The target is N-(5'-phosphoribosyl)anthranilate isomerase.

Target sequence: MRIRVKICGITRLEDAMAAVQHGADAIGFILWPQSERYISPEEAGRIVKCLPPFVRAVGVYVNPDKSWVEETSATAGLDLLQFHGDESADFCSRFHLPYIKAVRVRDGLDLLQYAQHYAGARGLLLDAYTAGIPGGTGHVFDWKLIPAELPLPWILSGGLHPGNITDAIGQTHLSAIDVSSGVEVAKGIKDVNKISAFMQRVRSCEDVRSS

Starting nanobody, numbered sequentially along the chain: QVQLQESGGGLVAAGGSLRLSCAASGNIFRIRTTGWYRQAPGKERELVASINSPGITEYADSVKGRFTISRDNAKNTVYLAMASLKPEDTAVYYCAADTRPREGGEPLEEKDVAYWGQGTQVTVSS

Nothing here has been measured: every structure and every effect on binding is a computed prediction.

## Trial 1: Arg102→Ile

What happens when Arg102, in the binder's CDR3 loop, becomes isoleucine? Computed binding drops sharply. The arginine uses its backbone to hydrogen-bond with the target's Asn63 and Asp86, while the mutant cannot be placed reliably on the target. Isoleucine has the same backbone groups, so the trouble may be the lost positive charge near Asp86, or a branched side chain that strains the loop.

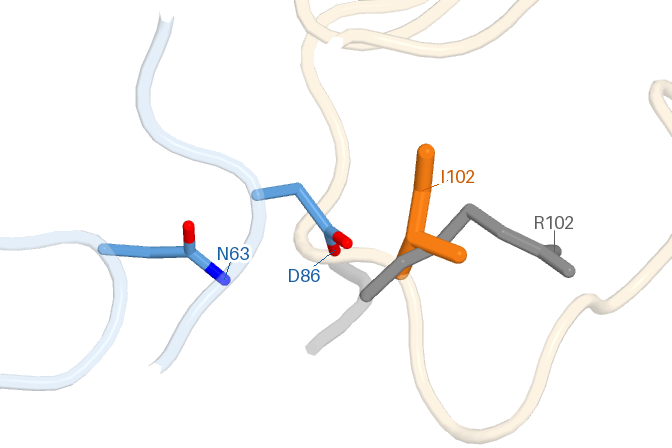
Arg102→Ile beside target Asn63 and Asp86, with the old side chain in gray, the new one in orange and the target's residues in blue. Each close-up shows one of several predicted models, with close polar atoms joined by dashes; the description keeps to bonds found in a majority of the models.

## Trial 2: Glu106→Leu

How does leucine fare in place of CDR3's Glu106? This mutation is expected to hurt badly. The glutamate forms a salt bridge with the target's Arg104 and rests against its Tyr129. Leucine could lie against an aromatic ring but cannot pair with a positive charge, which may be why no dependable complex emerges.

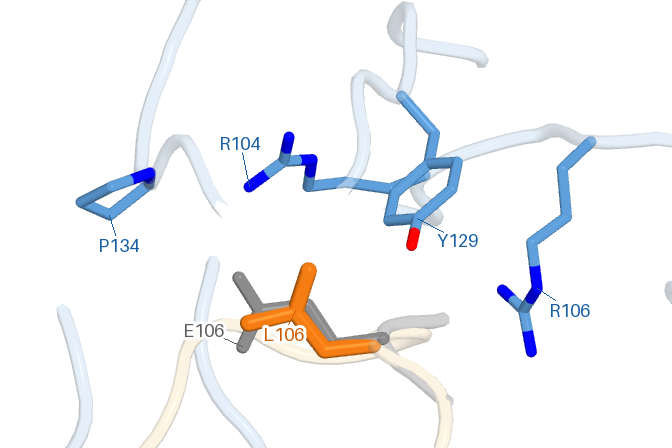
Glu106→Leu with target Arg104, Arg106, Tyr129 and Pro134.

## Trial 3: Glu106→Asp

What if the same residue is shortened to aspartate? Computed binding goes up. Aspartate keeps both the salt bridge to target Arg104 and the contact with target Tyr129, so the contacts alone don't explain the gain. A shorter acid may give up less freedom of movement on binding. This design becomes the template, the running best on which later mutations are made.

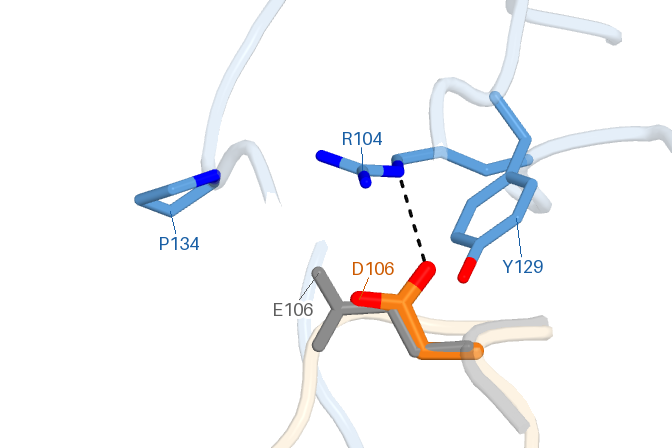
Glu106→Asp with target Arg104, Tyr129 and Pro134.

## Trial 4: Pro54→Leu

What does leucine do at Pro54, in the binder's CDR2? It is expected to hurt a great deal. The proline sits against target Ser88, and its backbone hydrogen-bonds to target His117. With leucine, the binder's position becomes uncertain. Proline's compact ring restricts the backbone, so it may hold the loop in a shape that fits here.

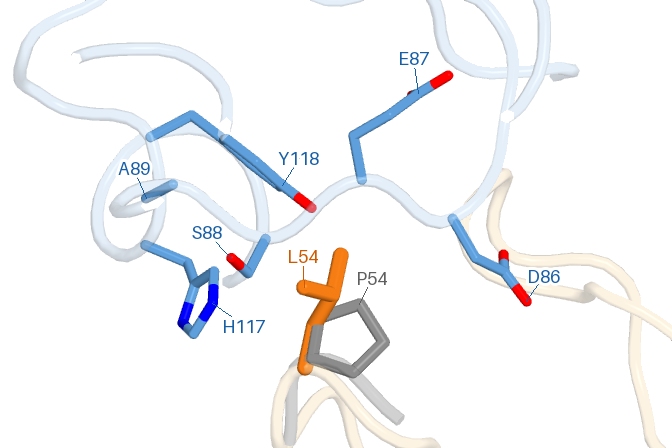
Pro54→Leu, laid onto the earlier design's pose, near target Asp86, Ser88 and His117.

## Trial 5: Arg102→Glu

How about reversing the charge at binder position 102? Computed binding falls steeply. Arginine's backbone hydrogen bonds to target Asn63 and Asp86 give way to an arrangement too uncertain to interpret. Glutamate would bring a negative charge close to Asp86, and together with the isoleucine result, this suggests that a positive side chain suits the site.

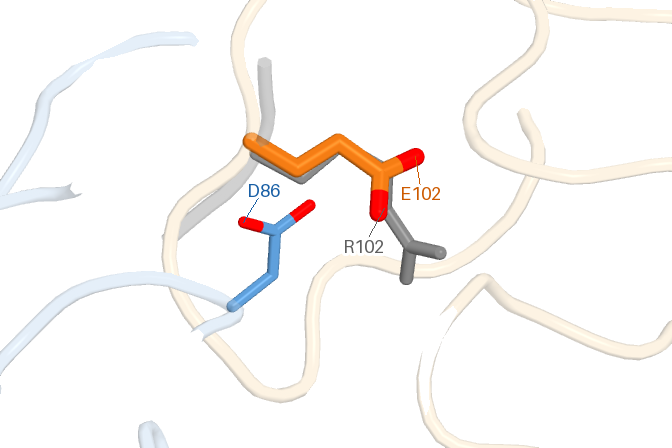
Arg102→Glu beside target Asp86.

## Trial 6: Pro107→Asp

What comes of turning CDR3's Pro107 into aspartate? The mutation is expected to hurt severely. Proline nestles against the target's Arg106 and Tyr129, whereas the mutant has no trustworthy fit. An acid might seem a natural partner for that arginine, but proline's nonpolar surface and rigid backbone probably matter more.

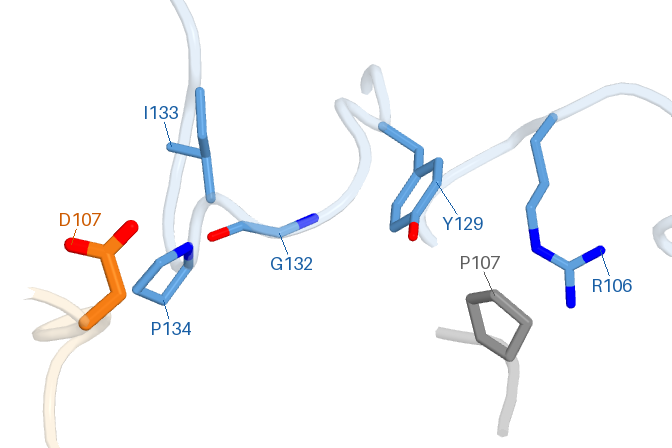
Pro107→Asp, laid onto the earlier design's pose, near target Arg106, Tyr129 and Pro134.

## Trial 7: Ile56→Leu

Does it matter if CDR2's Ile56 becomes its isomer, leucine? Yes, this is expected to help. Both side chains lie against Gln113, Tyr114 and His117 on a target helix. Target Tyr114 changes partners, however, gaining a hydrogen bond from binder Asn52 and losing one to the backbone of binder Gly105. Leucine branches farther from the backbone and may fit the helix more comfortably. Leu56 joins Asp106 in the template.

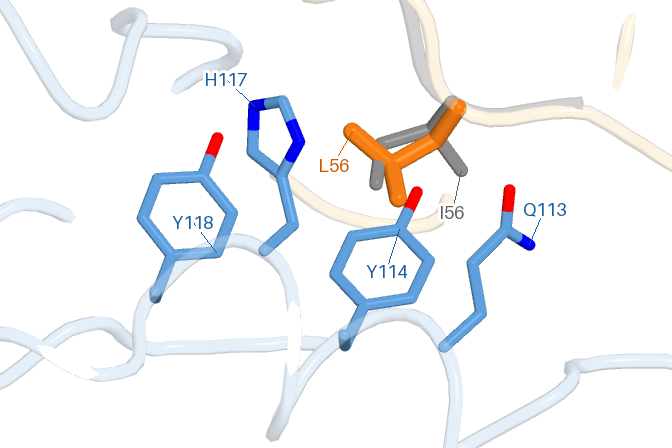
Ile56→Leu against target Gln113, Tyr114, His117 and Tyr118.

## Trial 8: Asp106→Glu

With Leu56 in place, what if binder Asp106 returns to glutamate? Computed binding goes down by a large margin. Either acid forms the salt bridge with target Arg104 and touches target Tyr129, so the contacts again leave the difference unexplained. Still, the shorter one has now come out ahead in both backgrounds.

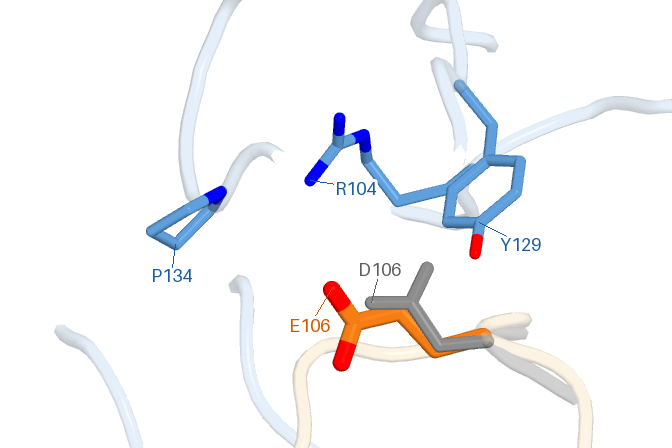
Asp106→Glu with target Arg104, Tyr129 and Pro134.

## Trial 9: Asp106→Lys

And lysine at the same position? It is expected to hurt badly. Aspartate pairs with target Arg104 next to Tyr129, but the lysine variant finds no convincing placement. Repulsion is a likely cause, since the salt bridge is exchanged for like charges facing each other.

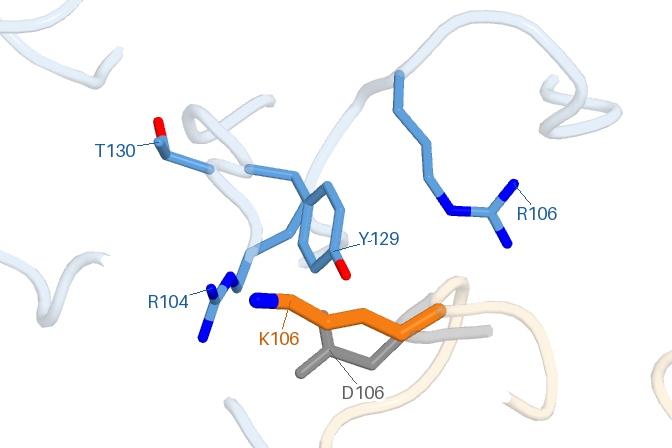
Asp106→Lys, laid onto the earlier design's pose, near target Arg104, Arg106 and Tyr129.

## Trial 10: Pro54→Leu

How does leucine at binder position 54 behave now that its neighbor is Leu56? Computed binding plunges. In this template, proline touches target Asp86 as well as Ser88 and keeps its backbone hydrogen bond to target His117. The mutant again cannot be positioned with any certainty, supporting the idea that CDR2 relies on proline's shape.

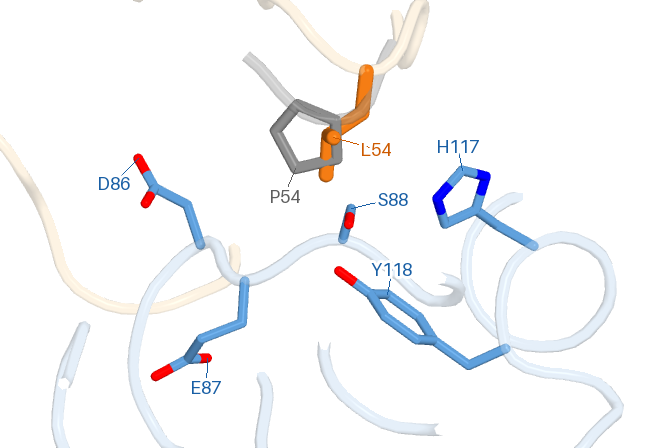
Pro54→Leu near target Asp86, Ser88, His117 and Tyr118.

## Trial 11: Leu56→Val

What if the binder's Leu56 shrinks to valine? This is expected to hurt substantially. Valine still reaches target Gln113, Tyr114 and His117, and binder Gly105 regains its hydrogen bond to Tyr114, but binder Pro54 loses touch with target Ser88. Valine is smaller than leucine and branches early like isoleucine, so it may cover the helix less well.

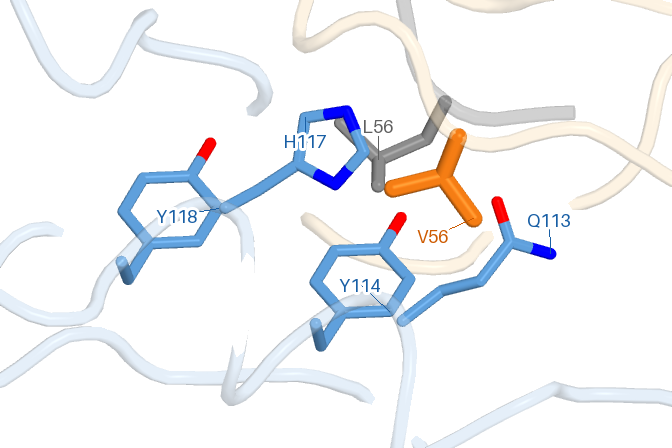
Leu56→Val against target Gln113, Tyr114, His117 and Tyr118.

## Trial 12: Asp106→Gln

What does a neutral polar residue, glutamine, do at binder position 106? Computed binding goes far down. Glutamine can make hydrogen bonds but cannot replace aspartate's salt bridge to target Arg104, and the complex becomes poorly defined. Taken with leucine and lysine, it points to a need for negative charge rather than polarity alone.

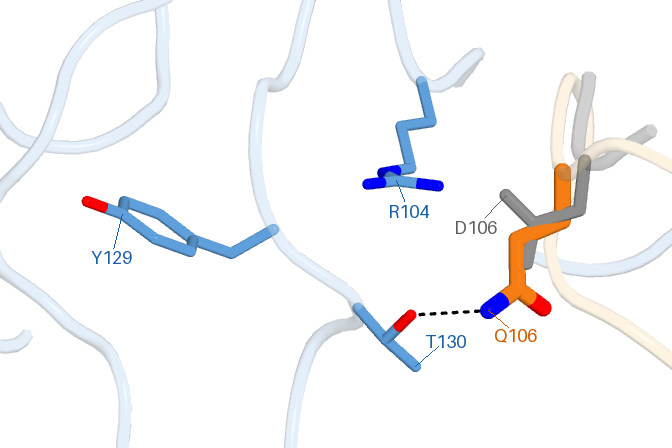
Asp106→Gln with target Arg104, Tyr129 and Thr130.

## Trial 13: Ser53→Gly

What follows from trimming CDR2's Ser53 to glycine? The mutation is expected to hurt. Serine only grazes target Asp86, and glycine makes no consistent contact with the target. So small a loss says little about the cause, though glycine's flexibility may loosen the loop just ahead of binder Pro54.

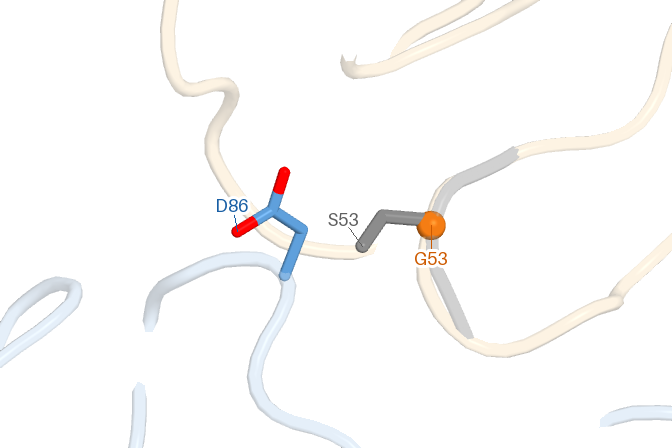
Ser53→Gly beside target Asp86.

## Trial 14: Arg102→Lys

How does lysine compare with the binder's Arg102? Computed binding rises. The backbone hydrogen bonds to target Asn63 and Asp86 remain, while binder Pro54 loses its contact with target Ser88. Unlike isoleucine and glutamate, lysine preserves a long, positive side chain, which may be why it is tolerated. The contacts don't show why it surpasses arginine. Lys102 is carried into the template.

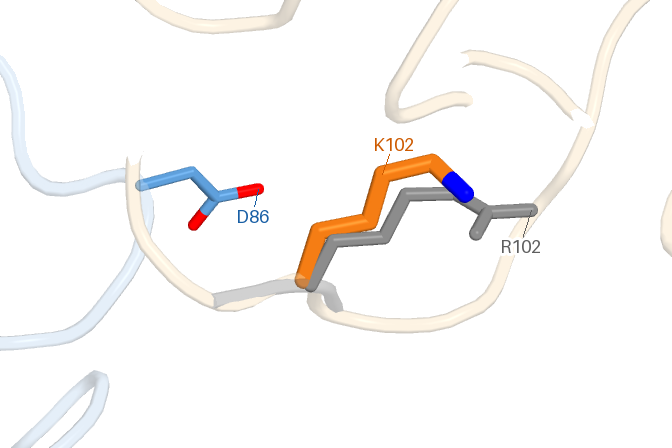
Arg102→Lys beside target Asp86.

## Trial 15: Glu103→Phe

What happens when CDR3's Glu103 is exchanged for phenylalanine? It is expected to help. Glutamate lies along target Arg104, forms a salt bridge with it and hydrogen-bonds to the backbone of target Gly135. Phenylalanine gives up those polar bonds and settles among the target's Trp32, Val62, His84, Arg104 and Pro134. Elsewhere, binder Pro54 regains its contact with target Ser88, and binder Lys102 adds a backbone hydrogen bond to target Asp86.

Burying a ring in this largely nonpolar pocket probably outweighs the lost salt bridge, especially as binder Asp106 can still pair with Arg104. The template takes on Phe103.

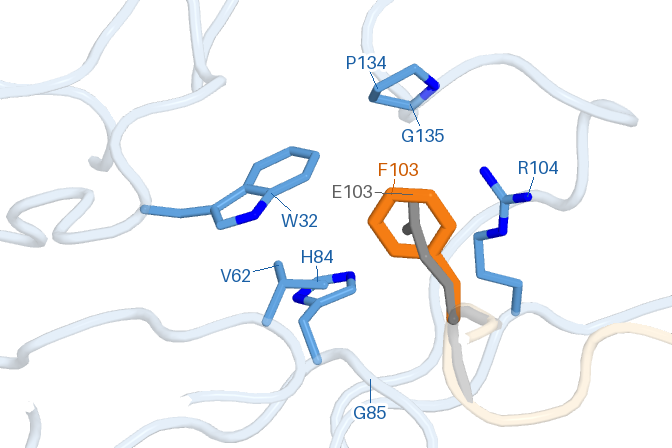
Glu103→Phe among target Trp32, Val62, His84, Arg104, Pro134 and Gly135.

## Trial 16: Thr57→Val

What is the effect of swapping CDR2's Thr57 for the similarly shaped valine? Computed binding stays about level. Threonine hydrogen-bonds to target Gln113 through both its backbone and its hydroxyl, and valine retains only the backbone bond. The hydroxyl seems to add little, perhaps because water serves Gln113 just as well. The template keeps Thr57.

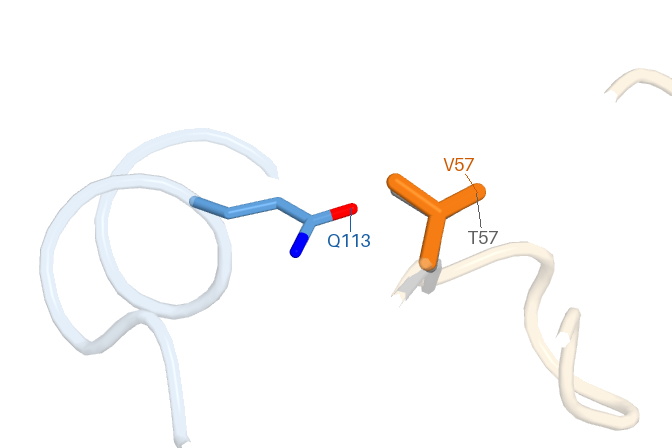
Thr57→Val beside target Gln113.

## Trial 17: Leu56→Asn

How does polar asparagine perform in place of binder Leu56? It is expected to hurt greatly. Asparagine hydrogen-bonds to target Tyr114 and His117, but of leucine's snug contacts along the helix, only the one with Tyr114 survives. Binder Gly105 recovers its bond to Tyr114, while binder Pro54 loses its contact with target Asp86 and its bond to His117. The new hydrogen bonds apparently cannot make up for a well-fitted nonpolar side chain.

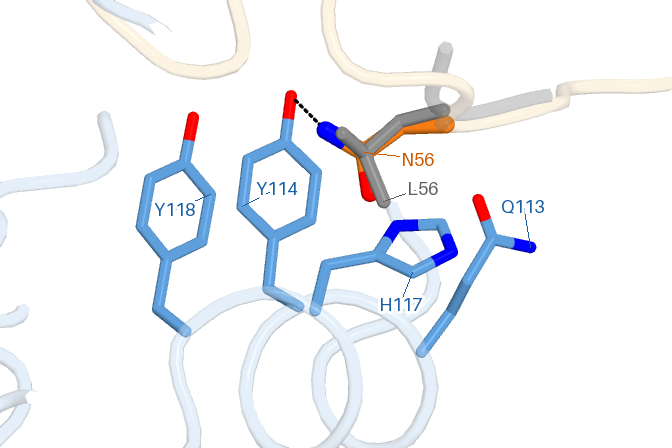
Leu56→Asn against target Gln113, Tyr114, His117 and Tyr118.

## Trial 18: Gly104→Tyr

What if the binder's Gly104, in CDR3, grows into tyrosine? Computed binding drops drastically. Glycine forms backbone-to-backbone hydrogen bonds with the target's His84, Gly85 and Arg104, and the tyrosine variant has no credible placement. Such a close approach probably leaves no room for a large ring.

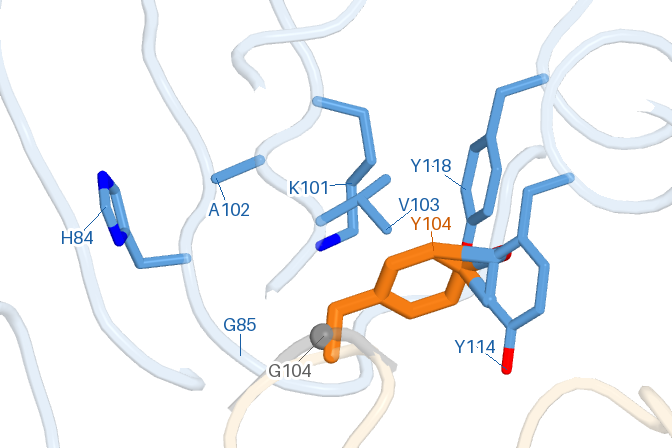
Gly104→Tyr near target His84, Gly85, Lys101, Val103 and Tyr114.

## The resulting design

The best design is the template from trial 15, carrying Ile56→Leu, Arg102→Lys, Glu103→Phe and Glu106→Asp. Its computed binding is far above the starting nanobody's, and its interface is predicted with confidence.

Final sequence: QVQLQESGGGLVAAGGSLRLSCAASGNIFRIRTTGWYRQAPGKERELVASINSPGLTEYADSVKGRFTISRDNAKNTVYLAMASLKPEDTAVYYCAADTRPKFGGDPLEEKDVAYWGQGTQVTVSS

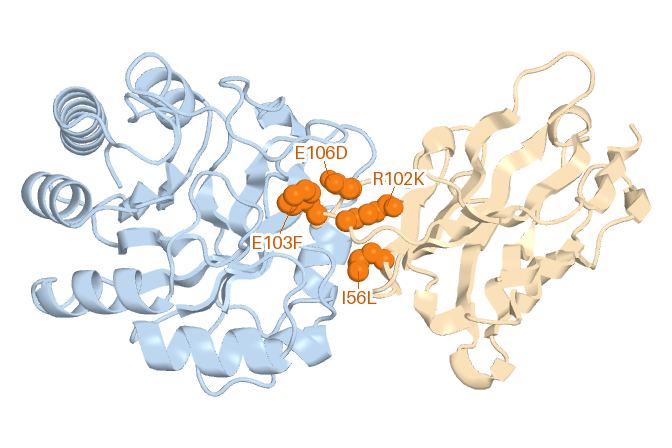
The whole final complex, with the target in pale blue, the binder in pale orange and the side chains that differ from the start as orange spheres.

## What this target wants

In CDR3, the predictions favor a positive residue at position 102, preferably lysine, with its backbone bonded to target Asn63 and Asp86. They favor phenylalanine at 103 for the pocket around target Trp32, Val62 and Pro134, and glycine at 104 for a close approach to the target's backbone. Position 106 does best with a short acid facing target Arg104, followed by Pro107 against target Arg106 and Tyr129.

In CDR2, they favor keeping Ser53 and Pro54 and placing leucine at 56 against the target helix bearing Gln113, Tyr114 and His117. Position 57 accepts threonine or valine. The binder's Arg32 and Glu58 form salt bridges with target Asp86 and Arg106 respectively, but neither was varied, so their importance is untested.

The predictions argue against isoleucine or glutamate at binder position 102, a bulky ring at 104, a neutral or positive residue at 106, and a smaller or polar residue at 56. They also discourage leucine at 54, aspartate at 107 and glycine at 53. Throughout, they favor matching each side chain to its own patch: an acid where target Arg104 offers a charge, and nonpolar shapes in the pocket and on the helix, even at the cost of polar bonds.